The target is an acyl carrier protein from Streptomyces acidiscabies: GPLPGGGRRTGLLRDLAKEAPAREAAVGALPSEELSEEELRALLHEQTVSVIVSEMKLERAQLDPDRSLLKSGLDSVMAIVIRRRLERLLERKLPANLVWHQQTVTAIVNYLVTSARS

The starting binder is a nanobody: DVQLVESGGGLVQPGGSLRLSCAASGRDFSSYDMGWFRQAPGKEREFVVAILSSGRTVDAVSLEGRFTISRDNAKNTVYLQINSLRPEDTAVYYCASSPSLAGFFGFSEGAQAYWGQGTLVTVSS

Co-folded model of the target and the binder:
Amino acid sequence: GPLPGGGRRTGLLRDLAKEAPAREAAVGALPSEELSEEELRALLHEQTVSVIVSEMKLERAQLDPDRSLLKSGLDSVMAIVIRRRLERLLERKLPANLVWHQQTVTAIVNYLVTSARS
Amino acid sequence: DVQLVESGGGLVQPGGSLRLSCAASGRDFSSYDMGWFRQAPGKEREFVVAILSSGRTVDAVSLEGRFTISRDNAKNTVYLQINSLRPEDTAVYYCASSPSLAGFFGFSEGAQAYWGQGTLVTVSS
């Protein structure tokens, strides 16, 4: 059909079953309590890659998840922006030096999975 | 054993909006997670947004909330609302379904994602 527009489900500000909401959770809300560790890790990996390639202006094929982001051109402004976008994804604070300390997509994702479960 | 057919793609101007539809056939639509992905020319397919069978949604944080998913279980249909279209949104948009979010990303050995054939969205500058 044409534009059914916003129905919703419950979660916090979500809709009931018979409508789809225009929701403030449209940006990065993470339903971690409903996800297995496998699902959470897969989602966090995808989101982390997406944030990084967007901010660093890379193609996905250029990004080796086990290679230091410094070697791919990370600078201090990028590191701050990446961390803040990941904070919005998790809806919690992350260490100021997260990207510098972890250095790789894989290490960042491992940290995020642990943080989302705590 | 699930068939997905996307529709609603087309040519739009920057700043416009577009709604895509995905008709699902086969079994157990309401028990599957549904999602939208896109693939721009020369790039790898990327995640846009998903809606869990529970109704919870998650979108790619990098896309800044311009993409909204909804589902209508009575019609076995999933929708993608795209707002504030930009030339970089030009891509083939794919509907996907899986019993598990991990299946969308190739991380699940026991869950297989099903994909539609895609619908082209072109945003002319």
């Amino acid at each position: 059909g044409p534009l059914p527009g916003g129905g919703r489900r419950t979660g916090l500000l979500r809709d009931l079953a018979k409508e789809a909401p225009a929701r403030e959770a449209a940006v990065g809300a993470l339903p971690s309590e409903e996800l297995s560790e496998e699902e959470l890790r897969a989602l966090l990996h995808e989101q982390t890659v997406s944030v990084i390639v967007s901010e660093m202006k890379l193609e996905r094929a250029q990004l080796d998840p086990d290679r230091s982001l410094l070697k791919s051109g990370l600078d201090s402004v990028m590191a701050i922006v990446i961390r803040r976008r990941l904070e919005r994804l998790l809806e919690r604070k992350l260490p100021a030096n997260l990207v510098w300390h972890q250095q790789t997509v894989t290490a960042i994702v491992n940290y995020l999975v642990t943080s989302a479960r705590s | 054993d699930v068939q997905l057919v996307e529709s609603g793609g087309g040519l739009v101007q920057p700043g416009g909006s577009l709604r895509l539809s995905c008709a699902a056939s086969g079994r157990d639509f309401s028990s599957y997670d549904m999602g939208w992905f896109r693939q721009a020319p020369g790039k790898e397919r990327e995640f846009v947004v998903a809606i869990l069978s529970s109704g919870r949604t998650v979108d790619a944080v990098s896309l800044e909330g311009r993409f909204t998913i909804s589902r209508d279980n009575a019609k076995n249909t999933v929708y993608l609302q795209i707002n504030s279209l930009r030339p970089e949104d030009t891509a083939v948009y794919y509907c996907a379904s899986s019993p598990s979010l991990a299946g969308f990303f190739g991380f699940s050995e026991g869950a297989q994602a099903y994909w539609g054939q895609g619908t082209l969205v072109t945003v002319s500058s």

The site is mostly helical and rich in glutamate, including the target's Glu33, Glu34, Glu38, Glu39 and Glu46, with nonpolar patches at Pro31, Leu35, Ala42 and Leu43. The nanobody meets it with CDR2, CDR3 and part of its framework. Residues are numbered sequentially along each chain, without an antibody numbering scheme.

All structures and binding effects here are predicted, and none is measured. Each variant is compared with the parent sequence, the best design so far.

Problem: Before I order leucine 52 to phenylalanine, arginine 56 to tyrosine, phenylalanine 105 to methionine and serine 108 to asparagine together, do they hurt predicted binding?

Solution: Yes, badly, and no reliable pose emerges. In the parent's CDR2, Leu52 rests against the target's Pro31, Glu34 and Leu35, while Arg56 forms salt bridges with Glu33 and Glu34. Tyrosine cannot supply that charge, a plausible cost, though any of the four mutations could contribute.

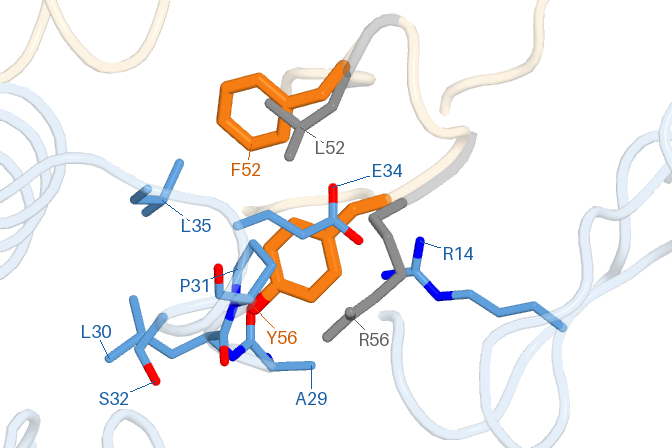
Arginine 56 to tyrosine and leucine 52 to phenylalanine near the target's Pro31, Glu34 and Leu35, with old side chains gray, new ones orange and target residues blue. These views use one predicted model apiece and draw its polar contacts as dashes; a bond that most other predictions lack is treated as absent in the text.

Problem: Is predicted binding increased, decreased or unchanged by serine 54 to alanine, arginine 56 to alanine, leucine 101 to proline and alanine 102 to valine?

Solution: Greatly decreased, with no convincing placement on the target. The alanines remove Ser54's hydrogen bond to the target's Glu34 and Arg56's salt bridges. In CDR3, proline lacks the backbone NH that Leu101 probably offers to the target's Glu39.

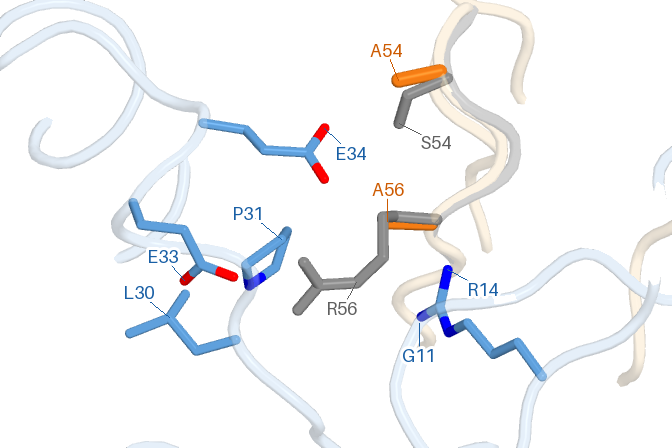
Arginine 56 and serine 54 to alanine, near the target's Pro31, Glu33 and Glu34.

Problem: Can you tell me whether predicted binding gets worse or better with phenylalanine 105 to isoleucine?

Solution: Worse, most likely. Both side chains touch the target's Ala42, Leu43 and Glu46 from CDR3, but the pose shifts. The binder's Phe107 loses the target's Ala42, while the binder's Glu46 gains a salt bridge to the target's Arg60. A broad ring may cover this helix better than a branched chain.

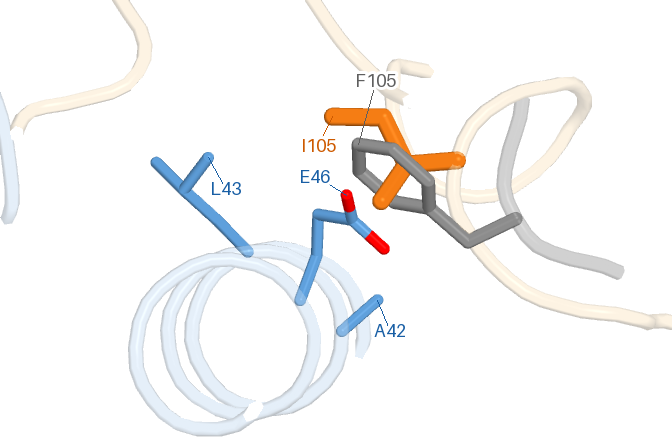
Phenylalanine 105 to isoleucine beside the target's Ala42, Leu43 and Glu46.

Problem: Does phenylalanine 107 to asparagine weaken or strengthen the modelled association?

Solution: It strengthens it, and this variant becomes the parent. The CDR3 ring touches the target's Ala42 and His45, whereas asparagine keeps only Ala42. As the pose shifts, the binder's Ser108 gains a backbone hydrogen bond to the target's Glu38, and the bridge to Arg60 appears again. A polar residue may suit this spot near the glutamates.

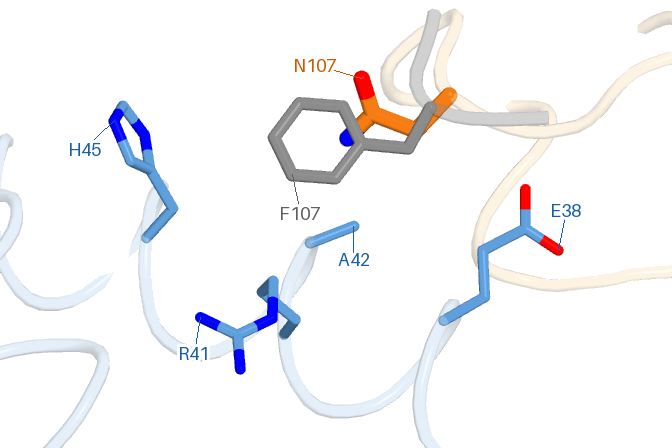
Phenylalanine 107 to asparagine near the target's Glu38, Ala42 and His45.

Problem: Would you expect aspartate 33 to glutamate, threonine 57 to lysine, aspartate 59 to glycine and phenylalanine 105 to serine to help the binder engage?

Solution: No, they should hinder it severely, and the pose becomes uncertain. Serine gives up the ring at 105, and glutamate keeps a negative charge where Asp33 lies close to the target's Glu39. The parent's hydrogen bonds from Thr57 and Asp59 to the target's Ala26 and Gln47 are also at stake.

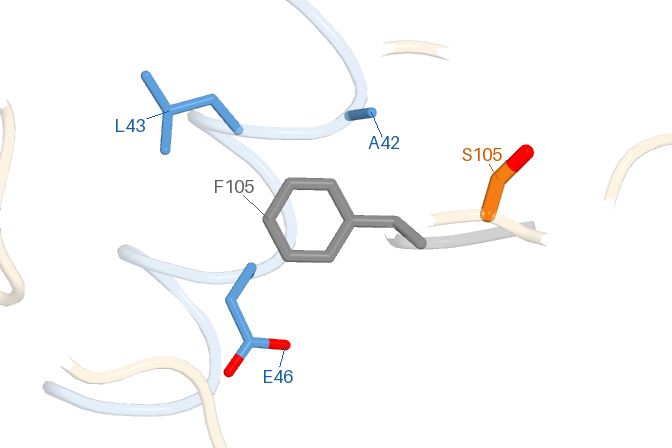
Phenylalanine 105 to serine beside the target's Ala42, Leu43 and Glu46.

Problem: Before I order serine 31 to lysine, does it hurt predicted binding?

Solution: No, it is essentially neutral, and the parent stays. Neither residue at this CDR1 position contacts the target consistently, so the added charge has no evident partner. The binder's Leu52 and Ser108 lose contacts with the target's Glu34 and Glu38 at no clear cost.

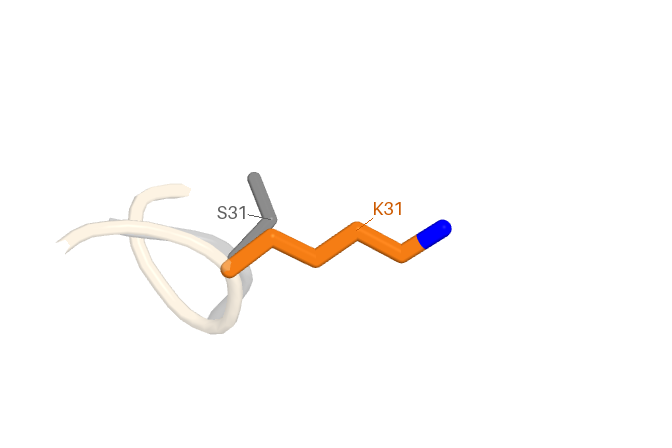
Serine 31 to lysine, with no target residue close enough to draw.

Problem: How would you classify the predicted effect on binding of leucine 52 to phenylalanine, serine 54 to glutamine, arginine 56 to glutamate and leucine 101 to isoleucine?

Solution: Sharply decreased, leaving no dependable pose. Glutamate puts a negative charge where Arg56 pairs with the target's Glu33 and Glu34, so repulsion is a likely factor. The other mutations also alter residues touching the target's Glu34 or Leu35, so the blame cannot be divided.

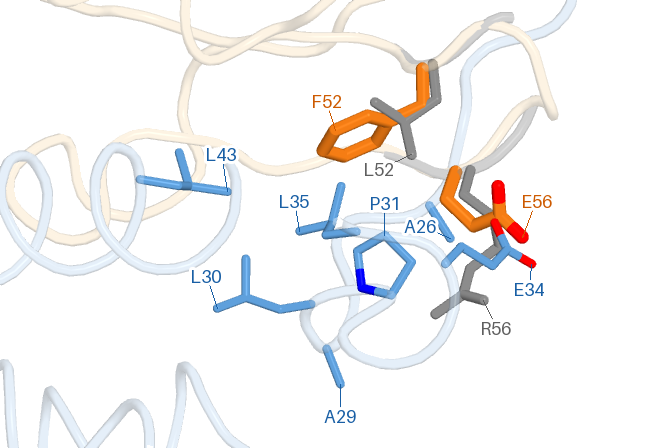
Arginine 56 to glutamate and leucine 52 to phenylalanine near the target's Pro31, Glu34 and Leu35.

Problem: Does predicted binding get worse or better with aspartate 33 to threonine, valine 58 to isoleucine and serine 100 to asparagine?

Solution: Better, most likely, and all three carry forward. Threonine removes a negative charge near the target's Glu39. The larger Ile58 keeps valine's contact with the target's Leu43 and also reaches Pro31, while Asn100 lies against Glu39 without serine's hydrogen bond. Together they seem to outweigh lost framework contacts with the target's Leu43, Glu46 and Arg60.

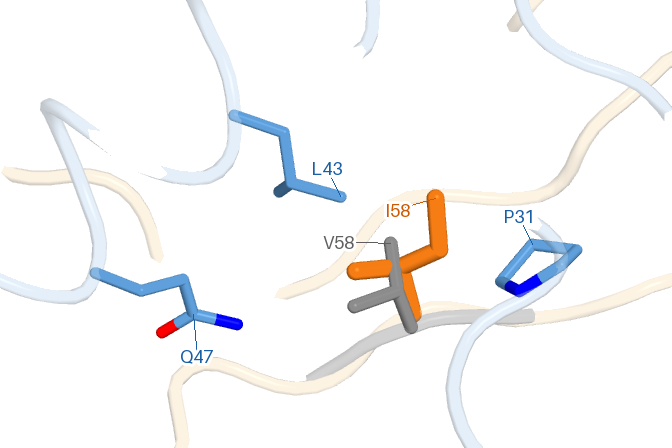
Valine 58 to isoleucine near the target's Pro31, Leu43 and Gln47.

Problem: Does glutamine 112 to lysine weaken or strengthen the modelled association?

Solution: It does neither, so the parent is retained. This CDR3 position has no lasting target contact before or after. Even against an acidic site, a positive charge seems to need a partner within reach.

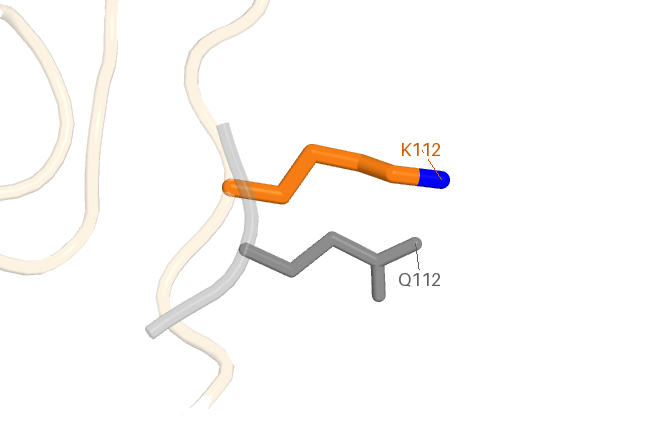
Glutamine 112 to lysine, with no target residue near enough to show.

Problem: Would you expect leucine 52 to asparagine to help the binder engage?

Solution: No, it should hinder engagement greatly, and this mutation alone leaves the pose unresolved. Leucine covers the target's Pro31, Glu34 and Leu35. A shorter, polar amide is probably a poor match for that largely nonpolar patch.

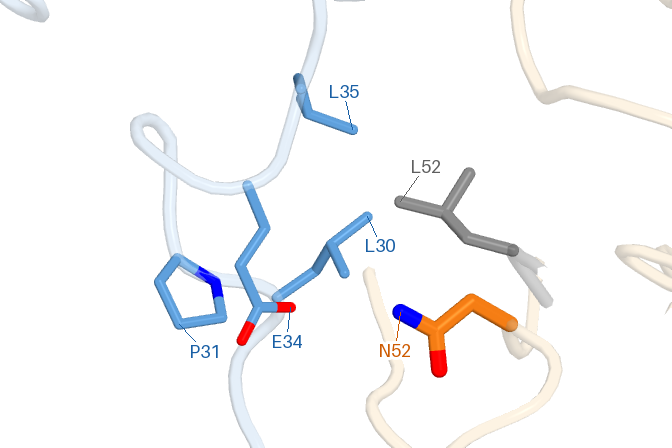
Leucine 52 to asparagine beside the target's Pro31, Glu34 and Leu35.

Problem: Before I order serine 54 to aspartate, threonine 57 to serine and phenylalanine 105 to methionine, do they hurt predicted binding?

Solution: Yes, heavily, and no trustworthy complex results. Ser54 hydrogen-bonds to the target's Glu34, which aspartate would probably repel. Methionine also replaces the ring against the target's Ala42 and Glu46. Thr57 only grazes the target's Ala29, making it a less obvious suspect.

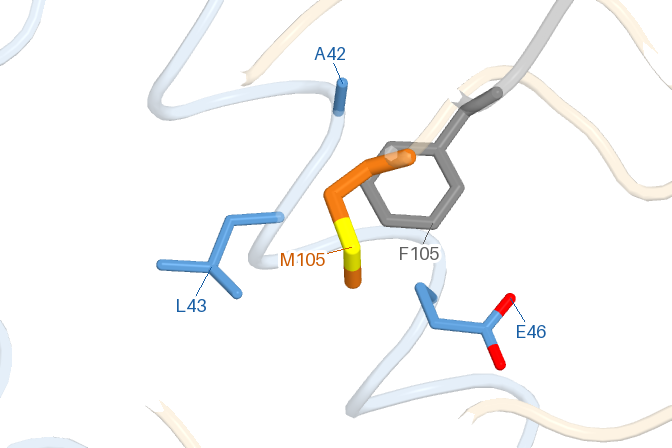
Phenylalanine 105 to methionine beside the target's Ala42, Leu43 and Glu46.

Problem: Is predicted binding increased, decreased or unchanged by leucine 52 to phenylalanine, isoleucine 58 to methionine, aspartate 59 to phenylalanine and alanine 102 to glycine?

Solution: Strongly decreased, without a settled pose. Leu52 and Ile58 both touch the target's Pro31, so reshaping them may spoil the fit. Glycine also removes the methyl group that Ala102 sets against the target's Glu38 and Glu39. Phe52 never appears alone, so its share is unknown.

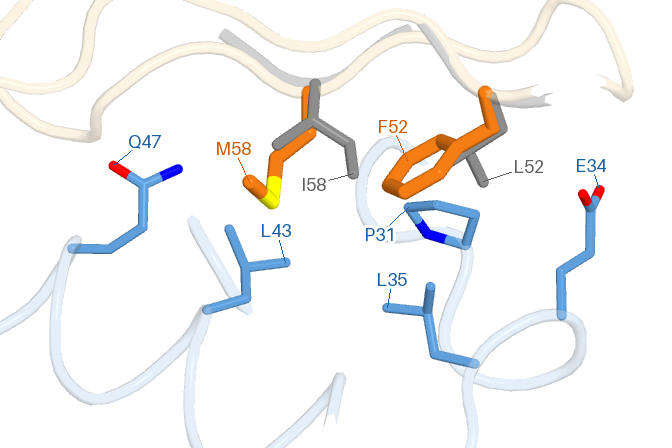
Isoleucine 58 to methionine and leucine 52 to phenylalanine near the target's Pro31, Leu35 and Leu43.

Problem: Can you tell me whether predicted binding gets worse or better with asparagine 100 back to serine?

Solution: Worse, most likely. Serine still touches the target's Glu39 and even regains its hydrogen bond, so the contacts do not explain the loss. The reversal does show that the predictions prefer asparagine in this parent.

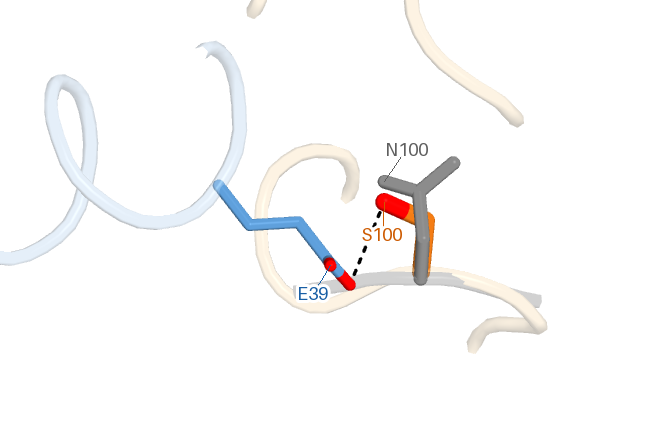
Asparagine 100 to serine beside the target's Glu39.

Problem: Do arginine 56 to serine, isoleucine 58 to serine, aspartate 59 to asparagine and leucine 101 to methionine weaken or strengthen the modelled association?

Solution: They weaken it greatly, and the binder adopts a different pose. Ser56 and Asn59 have no stable contacts, and Ser58 trades the target's Pro31 and Leu43 for a hydrogen bond to Gln47. Met101 leaves the target's Leu35, Glu39 and Leu43 for Leu89. Losing charged and nonpolar anchors together probably dislodges the binder.

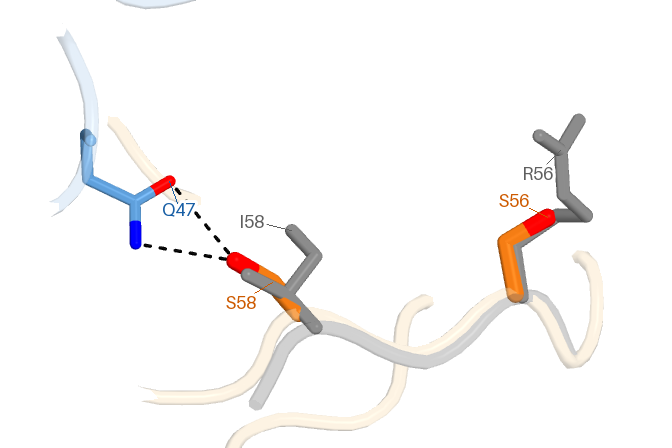
Arginine 56 and isoleucine 58 to serine, shown with the target's Gln47.

Problem: Would you expect serine 31 to lysine, proline 99 to leucine, asparagine 107 to arginine and glutamine 112 to lysine to help the binder engage?

Solution: Yes, they should help, and all four are kept. Asn107 by now only brushes the target's Glu38, whereas the longer arginine lies against Ala42 and His45. The other three make no regular target contact. The pose shifts, and the binder's Glu44 gains hydrogen bonds to the backbone of the target's Arg60 and Ala61, though it nears the like-charged Glu59. The binder's Leu52 loses the target's Leu35. Arg107 is a plausible contributor, but no variant isolates it.

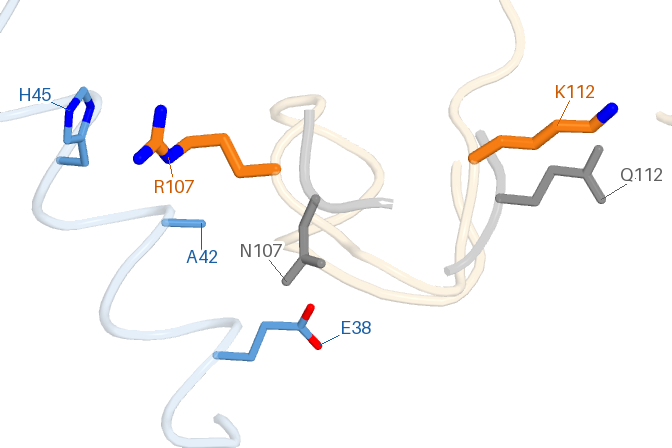
Asparagine 107 to arginine and glutamine 112 to lysine, shown with the target's Glu38, Ala42 and His45.

That variant is the overall best, predicted to bind far better than the start and with a confidently modelled interface: DVQLVESGGGLVQPGGSLRLSCAASGRDFSKYTMGWFRQAPGKEREFVVAILSSGRTIDAVSLEGRFTISRDNAKNTVYLQINSLRPEDTAVYYCASSLNLAGFFGRSEGAKAYWGQGTLVTVSS

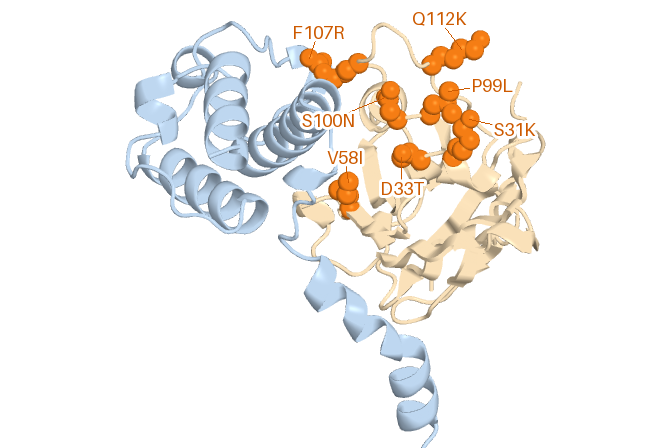
The final complex, with the target pale blue, the binder pale orange and side chains that differ from the start as orange spheres.

The predictions favor a binder that answers this target's glutamates with positive or neutral polar groups and covers the nonpolar patches between them. In CDR2, that means Arg56 for the target's Glu33 and Glu34, a small hydrogen-bonding Ser54 for Glu34, a hydrophobic Leu52, and Ile58 across the target's Pro31 and Leu43. In CDR3, it means Asn100, Leu101 and a small Ala102 around the target's Glu39, an aromatic Phe105 over Ala42, Leu43 and Glu46, and a polar residue at 107, arginine in the best design. The binder's Asp59 and Val61 add backbone hydrogen bonds to the target's Gln47.

Single mutations support Leu52, Asn100, Phe105 and replacing Phe107, while the other preferences rest on combined mutations and modelled contacts. The predictions argue against acidic residues at binder positions 33, 54 and 56, asparagine at 52, and giving up the ring at 105. A lone lysine added away from the interface is expected to do little.